# Shaping a Helical Minibinder Against a Bacterial Hydrolase

The starting design was a 65-residue minibinder that laid two helices and an N-terminal loop against a bacterial hydrolase, on a surface made mostly of loops and short strands.

Target sequence, possibly one domain of the enzyme: MVTITLSSFPCPCCGYIVFDGPPGSYDICPICFWEDDLSQLRFARMGGGANRTSLLEAQRNFADSGGVSEPRFRQQVRAPSTLDRRDPSWRPLDENDNHVEDPTPGADYGAAYPADPTTLYYWRPTFWRRRS

Starting binder: NSFSKEFLYGIYRSAIPIHIERLDILSNKLEKYGDKLSEEEKKKIIESMESIIEKIEYKIELMKQ

Predicted structure:
């Protein structure tokens, strides 16, 4: 099997495979404008990182606002085409994602990240499942 | 909840050089191959650069506060 050298990693906001590196690349999704901030993937309900919105809020905006993570960026994105591929297992966060961490005030949010950051993809069976 | 200002500075220090590297790659592509690219290909590159610039401006705005 020949390895495709194009984008290999999904955007967690829209599920489209648009990133060239694993979580934490700081690339910007061209479909929804989400910036790949590792901390906002781990702490998916937390805003004010590289993105103004949290991942959860961005996913809701994408679904509700017609394809953009923040309404203010509507003019900066493009709709997916038939050439775009989506992670078939991707889904938005829901109330059953109880193992996705919430930050503790005063905690060191930079500590204790997994060696393989793709284990922060909450929708996959490989999800890291750190104790909350 | 919000990230502390110290943590945010760390995010910005990591992200901005990556954004600049991406802009340099895209700028070089336009310089080297611009006359050979279709209007659609050039538009896609320019749109990518604009998106990266927007993210940089956001981070600068926050660091100024």
């Amino acid at each position: 099997m020949v390895t495709i050298t194009l984008s290999s990693f999904p955007c967690p906001c829209c599920g489209y495979i648009v990133f060239d590196g694993p979580p934490g690349s700081y690339d910007i999704c061209p479909i929804c404008f989400w910036e790949d901030d590792l901390s906002q993937l781990r702490f998916a309900r937390m805003g004010g990182g590289a993105n103004r919105t949290s991942l959860l809020e961005a996913q809701r905006n994408f679904a509700d606002s017609g394809g953009v993570s923040e309404p203010r960026f509507r003019q900066q994105v493009r709709a997916p085409s038939t050439l775009d591929r989506r992670d078939p297992s991707w889904r938005p966060l829901d109330e059953n994602d109880n193992h996705v961490e919430d930050p503790t005030p005063g905690a060191d949010y930079g500590a204790a990240y997994p060696a393989d950051p793709t284990t922060l993809y909450y929708w996959r069976p490989t999800f890291w499942r750190r104790r909350s | 909840n919000s990230f502390s200002k110290e943590f945010l500075y760390g995010i910005y220090r990591s992200a901005i050089p990556i954004h600049i590297e991406r802009l340099d790659i895209l700028s070089n592509k336009l310089e080297k191959y611009g006359d050979k690219l279709s209007e659609e290909e050039k538009k896609k590159i320019i749109e990518s650069m604009e998106s990266i610039i927007e993210k940089i401006e956001y981070k600068i705005e926050l660091m100024k506060q």

All structures and binding effects described here were inferred by computation, not observed in experiments.

Near the binder's N-terminus, F3 and F7 rested on a patch around target S39 and Y109. Helix 1 covered target Y26 with I11, S14, A15 and I18, while its R22 paired with target D27. Helix 2 crossed target I28, F33 and F73. The acidic target residue E35 was engaged from both helices, by binder H19, K55 and K59.

## The acidic residues D27 and E35 of the target

The first variant combined R22→M in helix 1 with K55→W in helix 2, and the modelled interface deteriorated sharply. R22 had formed a salt bridge with target D27, and K55 had formed one with target E35 while also hydrogen bonding to target N51. Neither hydrophobic replacement could supply a positive charge. The variant could not be placed reliably, so its contacts and each substitution's share of the loss remained unknown.

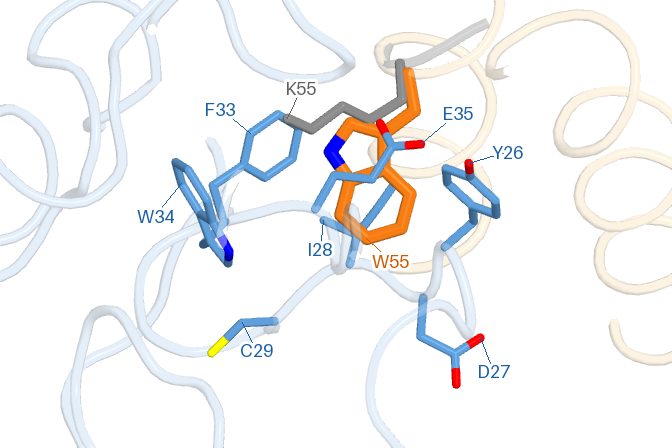
K55→W overlaid on the earlier pose near target I28, F33 and E35, with the old side chain gray, the new one orange and target residues blue. Only one of the repeated predictions is pictured each time, with dashes for its possible hydrogen bonds; only those that persist from model to model count as bonds in the text.

K59→I, in helix 2, brought a large predicted loss. The lysine had lain against target A50 and paired with target E35. No dependable pose emerged with isoleucine, whose short, branched hydrocarbon probably deprived that carboxylate of an important partner.

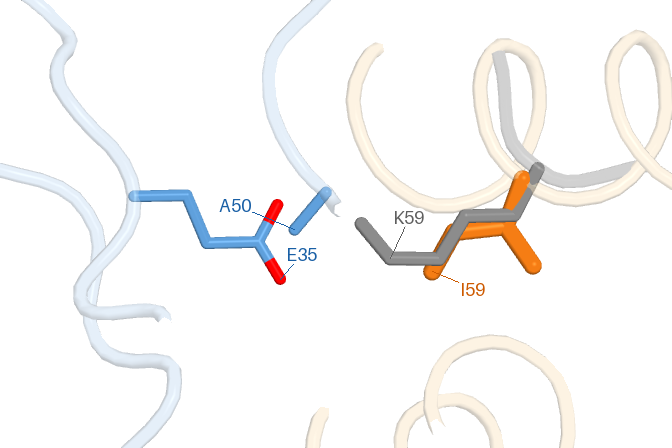
K59→I overlaid on the earlier pose, beside target E35 and A50.

With R22→P and K59→R together, predicted affinity fell steeply. The original residues had formed salt bridges with target D27 and E35, respectively, but the new binding geometry was uncertain. Proline may have distorted helix 1, and arginine, though still positive, may have fitted poorly where lysine had been.

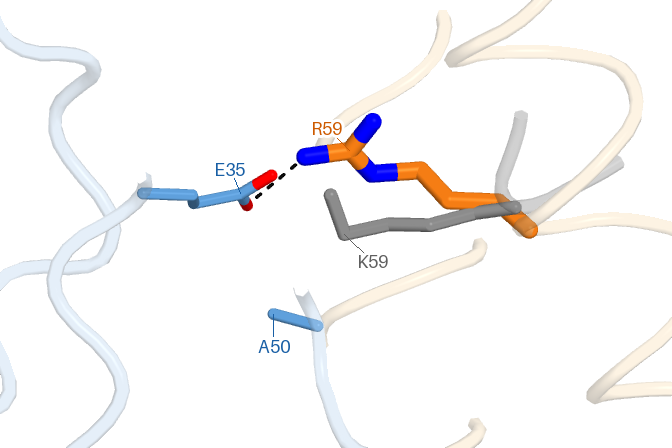
K59→R with target E35 and A50.

The pairing of R22→L with Y58→K was computed to be strongly unfavorable. Leucine removed the charge facing target D27. Lysine replaced a helix 2 tyrosine that had rested on target N51 and R52 and hydrogen bonded to the backbone of target G49. Either change could have mattered, and no trustworthy pose was available for comparison. The starting design remained the baseline.

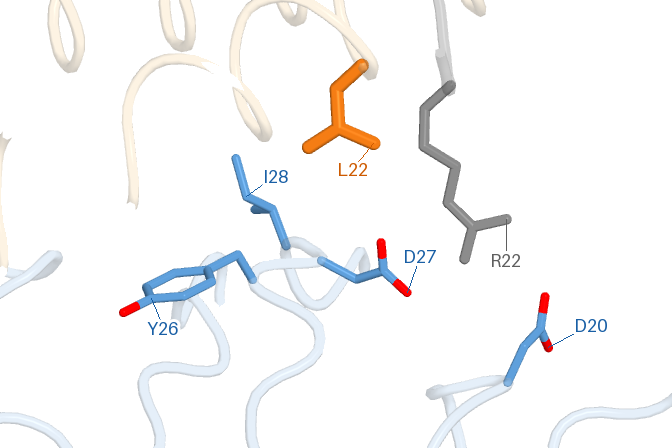
R22→L near target D20, Y26, D27 and I28.

## Helix 2 near target Q76, and the N-terminal loop

When S48→M was made in helix 2, the modelled interface improved. Serine had made no consistent contact, whereas methionine reached target F33 and Q76, and its backbone hydrogen bonded to the latter. A long, flexible, nonpolar side chain probably covered aromatic surface that serine could not reach. Although binder K55 lost its hydrogen bond to target N51, this variant became the baseline.

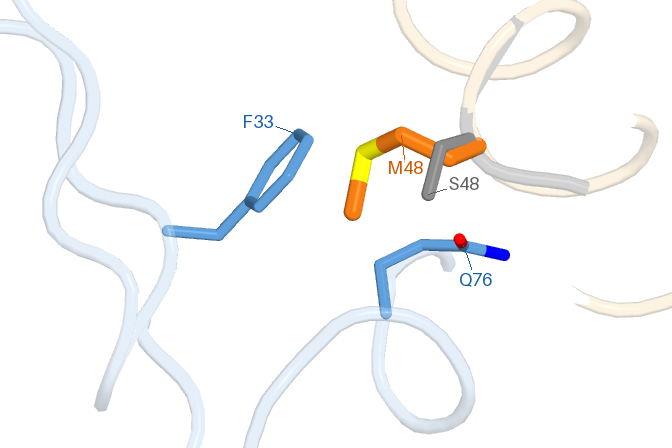
S48→M beside target F33 and Q76, with the old binder overlaid on the new pose.

In the N-terminal loop, N1→I and S4→D together gave a predicted loss. N1 had hydrogen bonded to target Y109 and the backbone of target P103, but isoleucine offered only packing, against target M46 and P105. S4 had leaned on target Y109, which aspartate merely grazed. The loop seemed less well secured, although the two effects could not be separated.

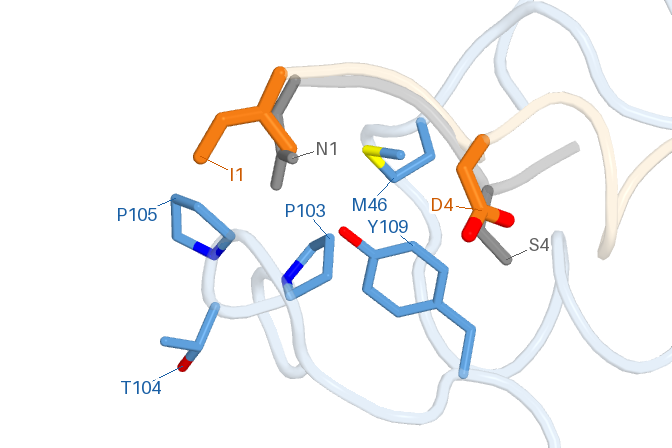
N1→I and S4→D among target M46, P103, P105 and Y109.

E47→N, in helix 2, left predicted affinity essentially unchanged. Glutamate had only brushed target Q75 and Q76, and asparagine barely reached the latter, as would be expected at the rim of an interface. Elsewhere, binder Y12 lost a hydrogen bond to the backbone of target G49, and binder H19 lost its packing against target I28. The substitution was not retained.

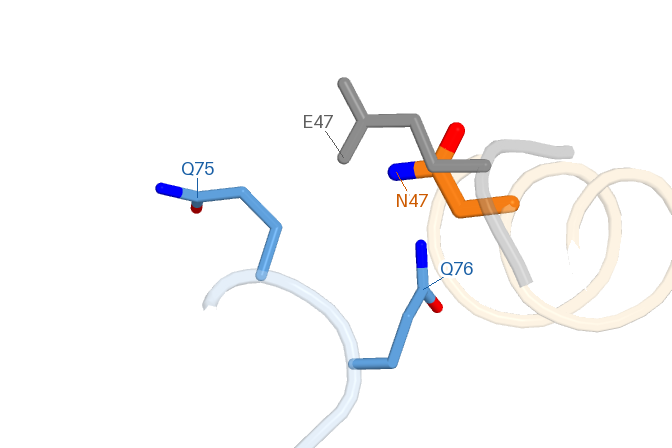
E47→N next to target Q75 and Q76.

## Polar contacts along both helices

The combination of H19→N in helix 1 and E54→D in helix 2 was computed to be favorable. Asparagine preserved histidine's hydrogen bond to target E35 but gave up its packing. Glutamate had paired with target R72, whereas the shorter aspartate bridged both R52 and R72 of the target, plausibly making better use of one negative charge. Binder K55 also regained its hydrogen bond to target N51, and binder Y58 met target A50. Neither substitution was tested alone, and both entered the baseline.

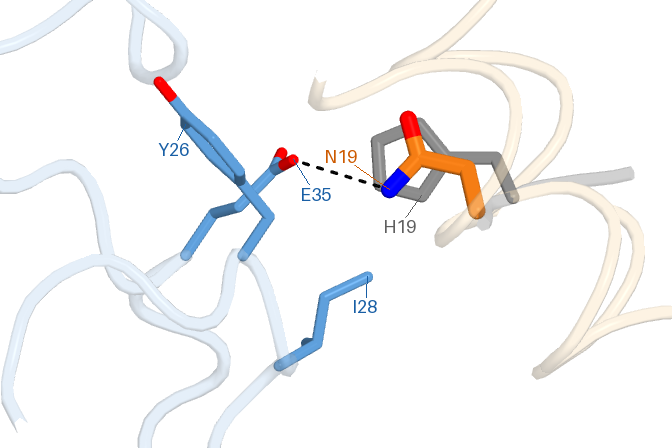
H19→N with target Y26, I28 and E35.

Next, K44→Q and E47→N were made together in helix 2, and predicted affinity rose. K44 had scarcely met target Q75, but glutamine settled against target R78. N47 now rested on target Q76, which lost a hydrogen bond to binder S51. Removing a positive charge near a target arginine may have helped. E47→N had been neutral alone, but on an earlier baseline, so it could still have contributed here. Both were carried forward.

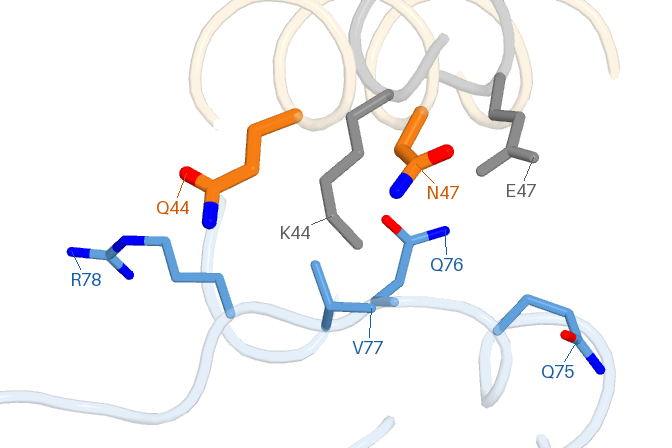
K44→Q and E47→N along target Q75, Q76, V77 and R78.

Introducing A15→R and N47→R caused a large predicted loss. A15 had sat against target Y26, and N47 against target Q76, while the arginines could not be positioned with confidence. One may have crowded a space suited to a methyl group, and the other may have been repelled by nearby target R78.

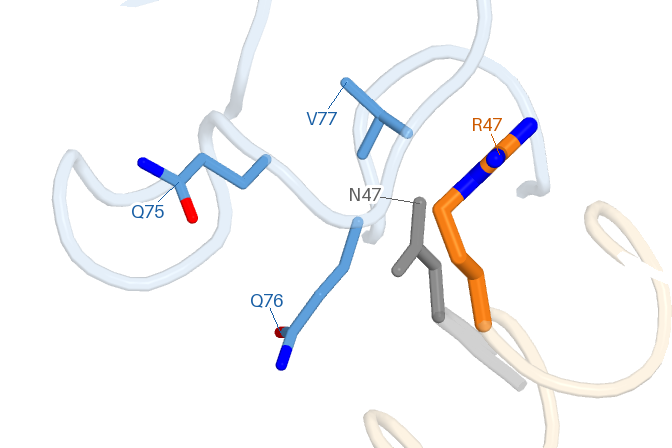
N47→R beside target Q75, Q76 and V77.

## The target's aromatic surfaces and glycine-rich loop

S51→V, in helix 2, produced a predicted gain. Serine had already touched target F33 and F73, and valine kept both contacts while adding target Q76. Its two methyl groups probably suited the phenyl rings better than a hydroxyl did. Hydrogen bonds also appeared from binder Y12 to the backbone of target G48 and G49, and from binder E50 to target Q76. Valine joined the baseline.

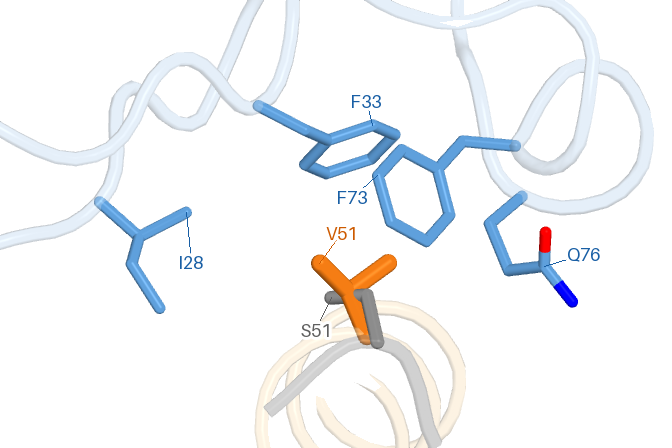
S51→V among target I28, F33, F73 and Q76.

After F7→M and N19→F, both in helix 1, the modelled interface deteriorated markedly. F7 had covered target S39, Y109 and G110, whereas methionine met target G48 instead. F19 lay against target I28 and E35 but could not hydrogen bond to the acid. The binder shifted, and its N-terminal loop lost hydrogen bonds to target P103 and Y109. New contacts, including a salt bridge from binder K55 to target E35, evidently did not compensate. Either substitution might have driven the movement.

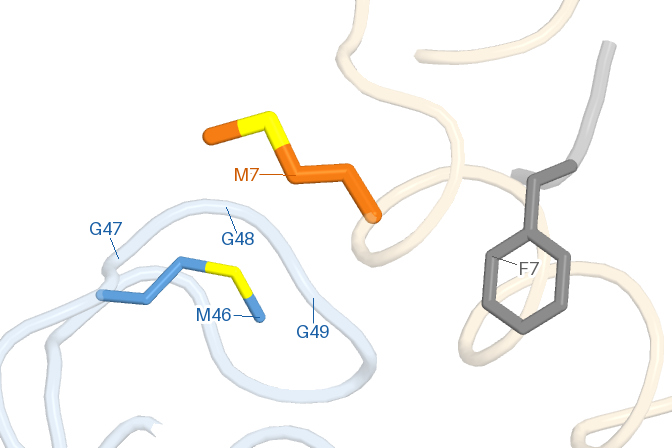
F7→M near target M46, G47, G48 and G49, with the old binder overlaid on the new pose.

With Y58→I in helix 2, the modelled interface was about as good as before. Tyrosine had hydrogen bonded to the backbone of target G48 and G49 and lain across target N51 and R52. Isoleucine kept only the contact with R52, and that arginine lost its salt bridge to binder D54. These and other losses may have been offset as binder I11 reached target G49 and binder K55 paired with target E35. The baseline kept tyrosine.

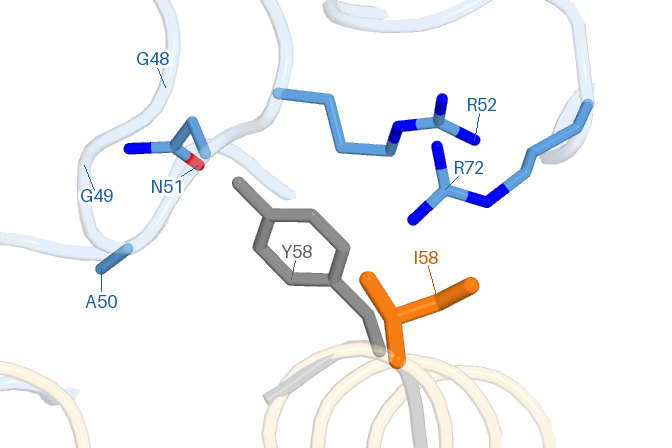
Y58→I with target G48, G49, N51 and R52.

## Around target Y26, D27 and I28

The helix 1 substitution I11→S was computed to be unfavorable. Isoleucine had nestled against target Y26 and A50, and serine instead hydrogen bonded to target Y26 and D37. Such bonds must compete with water, and they probably did not repay the lost hydrophobic burial. Binder F3 also drew away from target Q40 and F43.

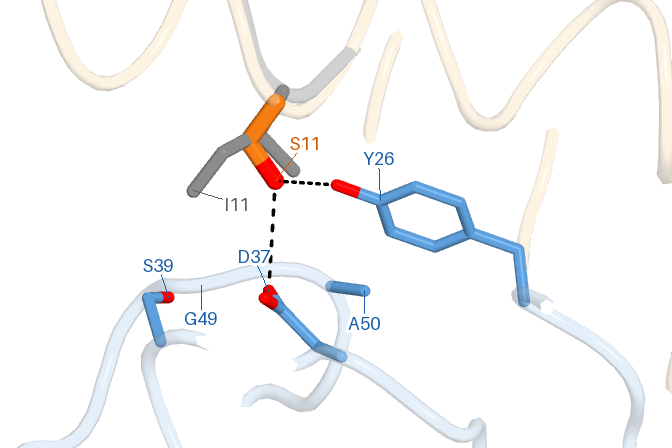
I11→S among target Y26, D37 and A50.

Further along that helix, I18→V with R22→Q gave neither a clear predicted gain nor a loss. Valine still contacted target Y26, as isoleucine had. Glutamine replaced the salt bridge to target D27 with a hydrogen bond and added another to the backbone of target Y26. Both positions apparently kept their roles, and the baseline stayed as it was.

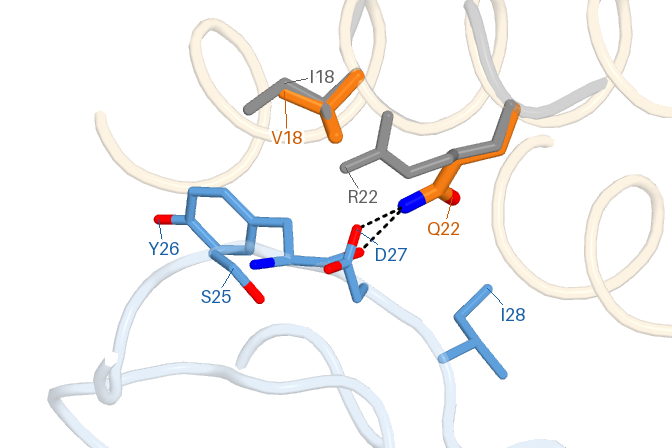
I18→V and R22→Q along target S25, Y26, D27 and I28.

When I11→P was combined with M48→F, predicted affinity fell substantially. Phenylalanine touched the same target residues that methionine did in the baseline: I28, P30 and F33. Proline retained target Y26 but lost target A50, and the binder's N-terminal loop lost its hydrogen bonds to target P103 and Y109. Lacking a backbone amide hydrogen, proline may have disturbed helix 1, although a poor fit of the rigid phenyl ring could not be excluded.

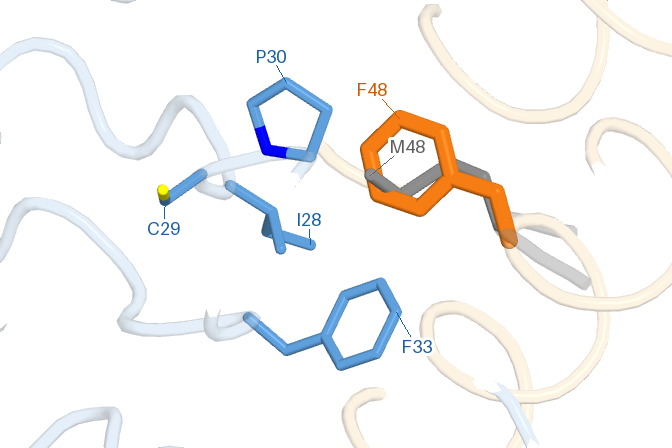
M48→F beside target I28, C29, P30 and F33.

R22→N, in helix 1, made little difference to predicted affinity. A hydrogen bond to target D27 took the place of the salt bridge, while binder N1, S2 and Y12 each lost a hydrogen bond without evident cost. Together with the glutamine variant, this suggested that a neutral donor could serve at position 22. Arginine stayed in the baseline.

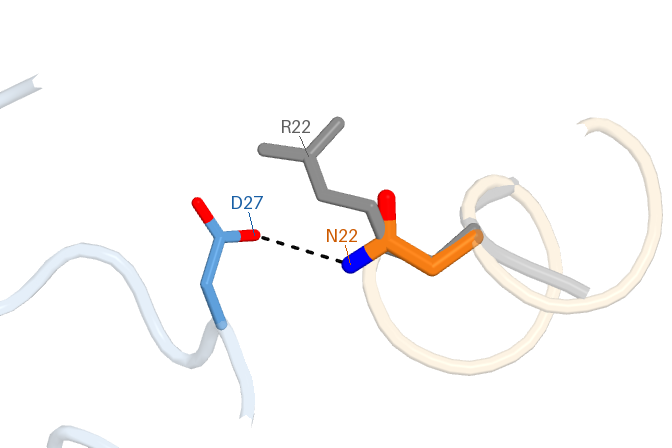
R22→N with target D27.

## The interface as a whole

The best design carried H19→N, K44→Q, E47→N, S48→M, S51→V and E54→D. Its interface was modelled with confidence and represented a large predicted gain over the start.

Final binder: NSFSKEFLYGIYRSAIPINIERLDILSNKLEKYGDKLSEEEKKQIINMMEVIIDKIEYKIELMKQ

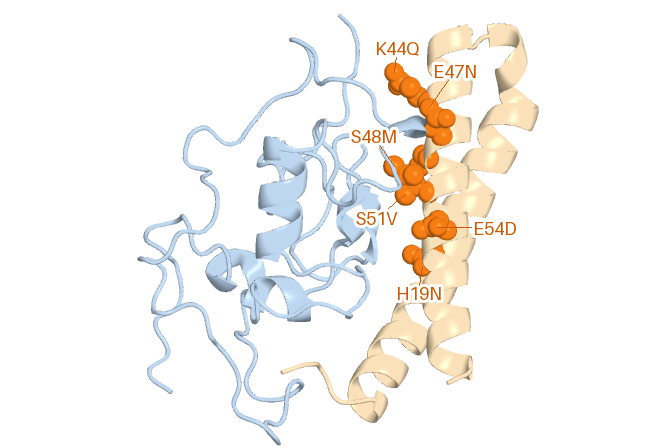
The final complex, with the target pale blue, the binder pale orange and side chains that differ from the start as orange spheres.

The predictions favored hydrophobic cover for three target patches: binder F3 and F7 near target S39 and Y109; binder I11, a small A15 and an aliphatic residue at 18 over target Y26; and binder M48 and V51 against target F33 and its neighbors. Single substitutions supported nonpolar side chains most directly at positions 11, 48 and 51.

Around these patches, the predictions favored complementary polar groups. Target E35 was served by lysine at binder position 59 and a hydrogen bond donor at 19, with binder K55 alongside. Target R52 and R72 shared an aspartate at 54, and neutral amides at 44 and 47 lined the rim. There was more latitude at position 22, which accepted arginine, glutamine or asparagine, and at 58, which accepted tyrosine or isoleucine.

The clearest choices to avoid were isoleucine at 59 and serine at 11. On the weaker evidence of paired substitutions, the predictions also disfavored proline within helix 1, arginines at 15 and 47, changes that loosened the N-terminal contacts, and hydrophobic replacements for the polar residues facing target D27 and E35.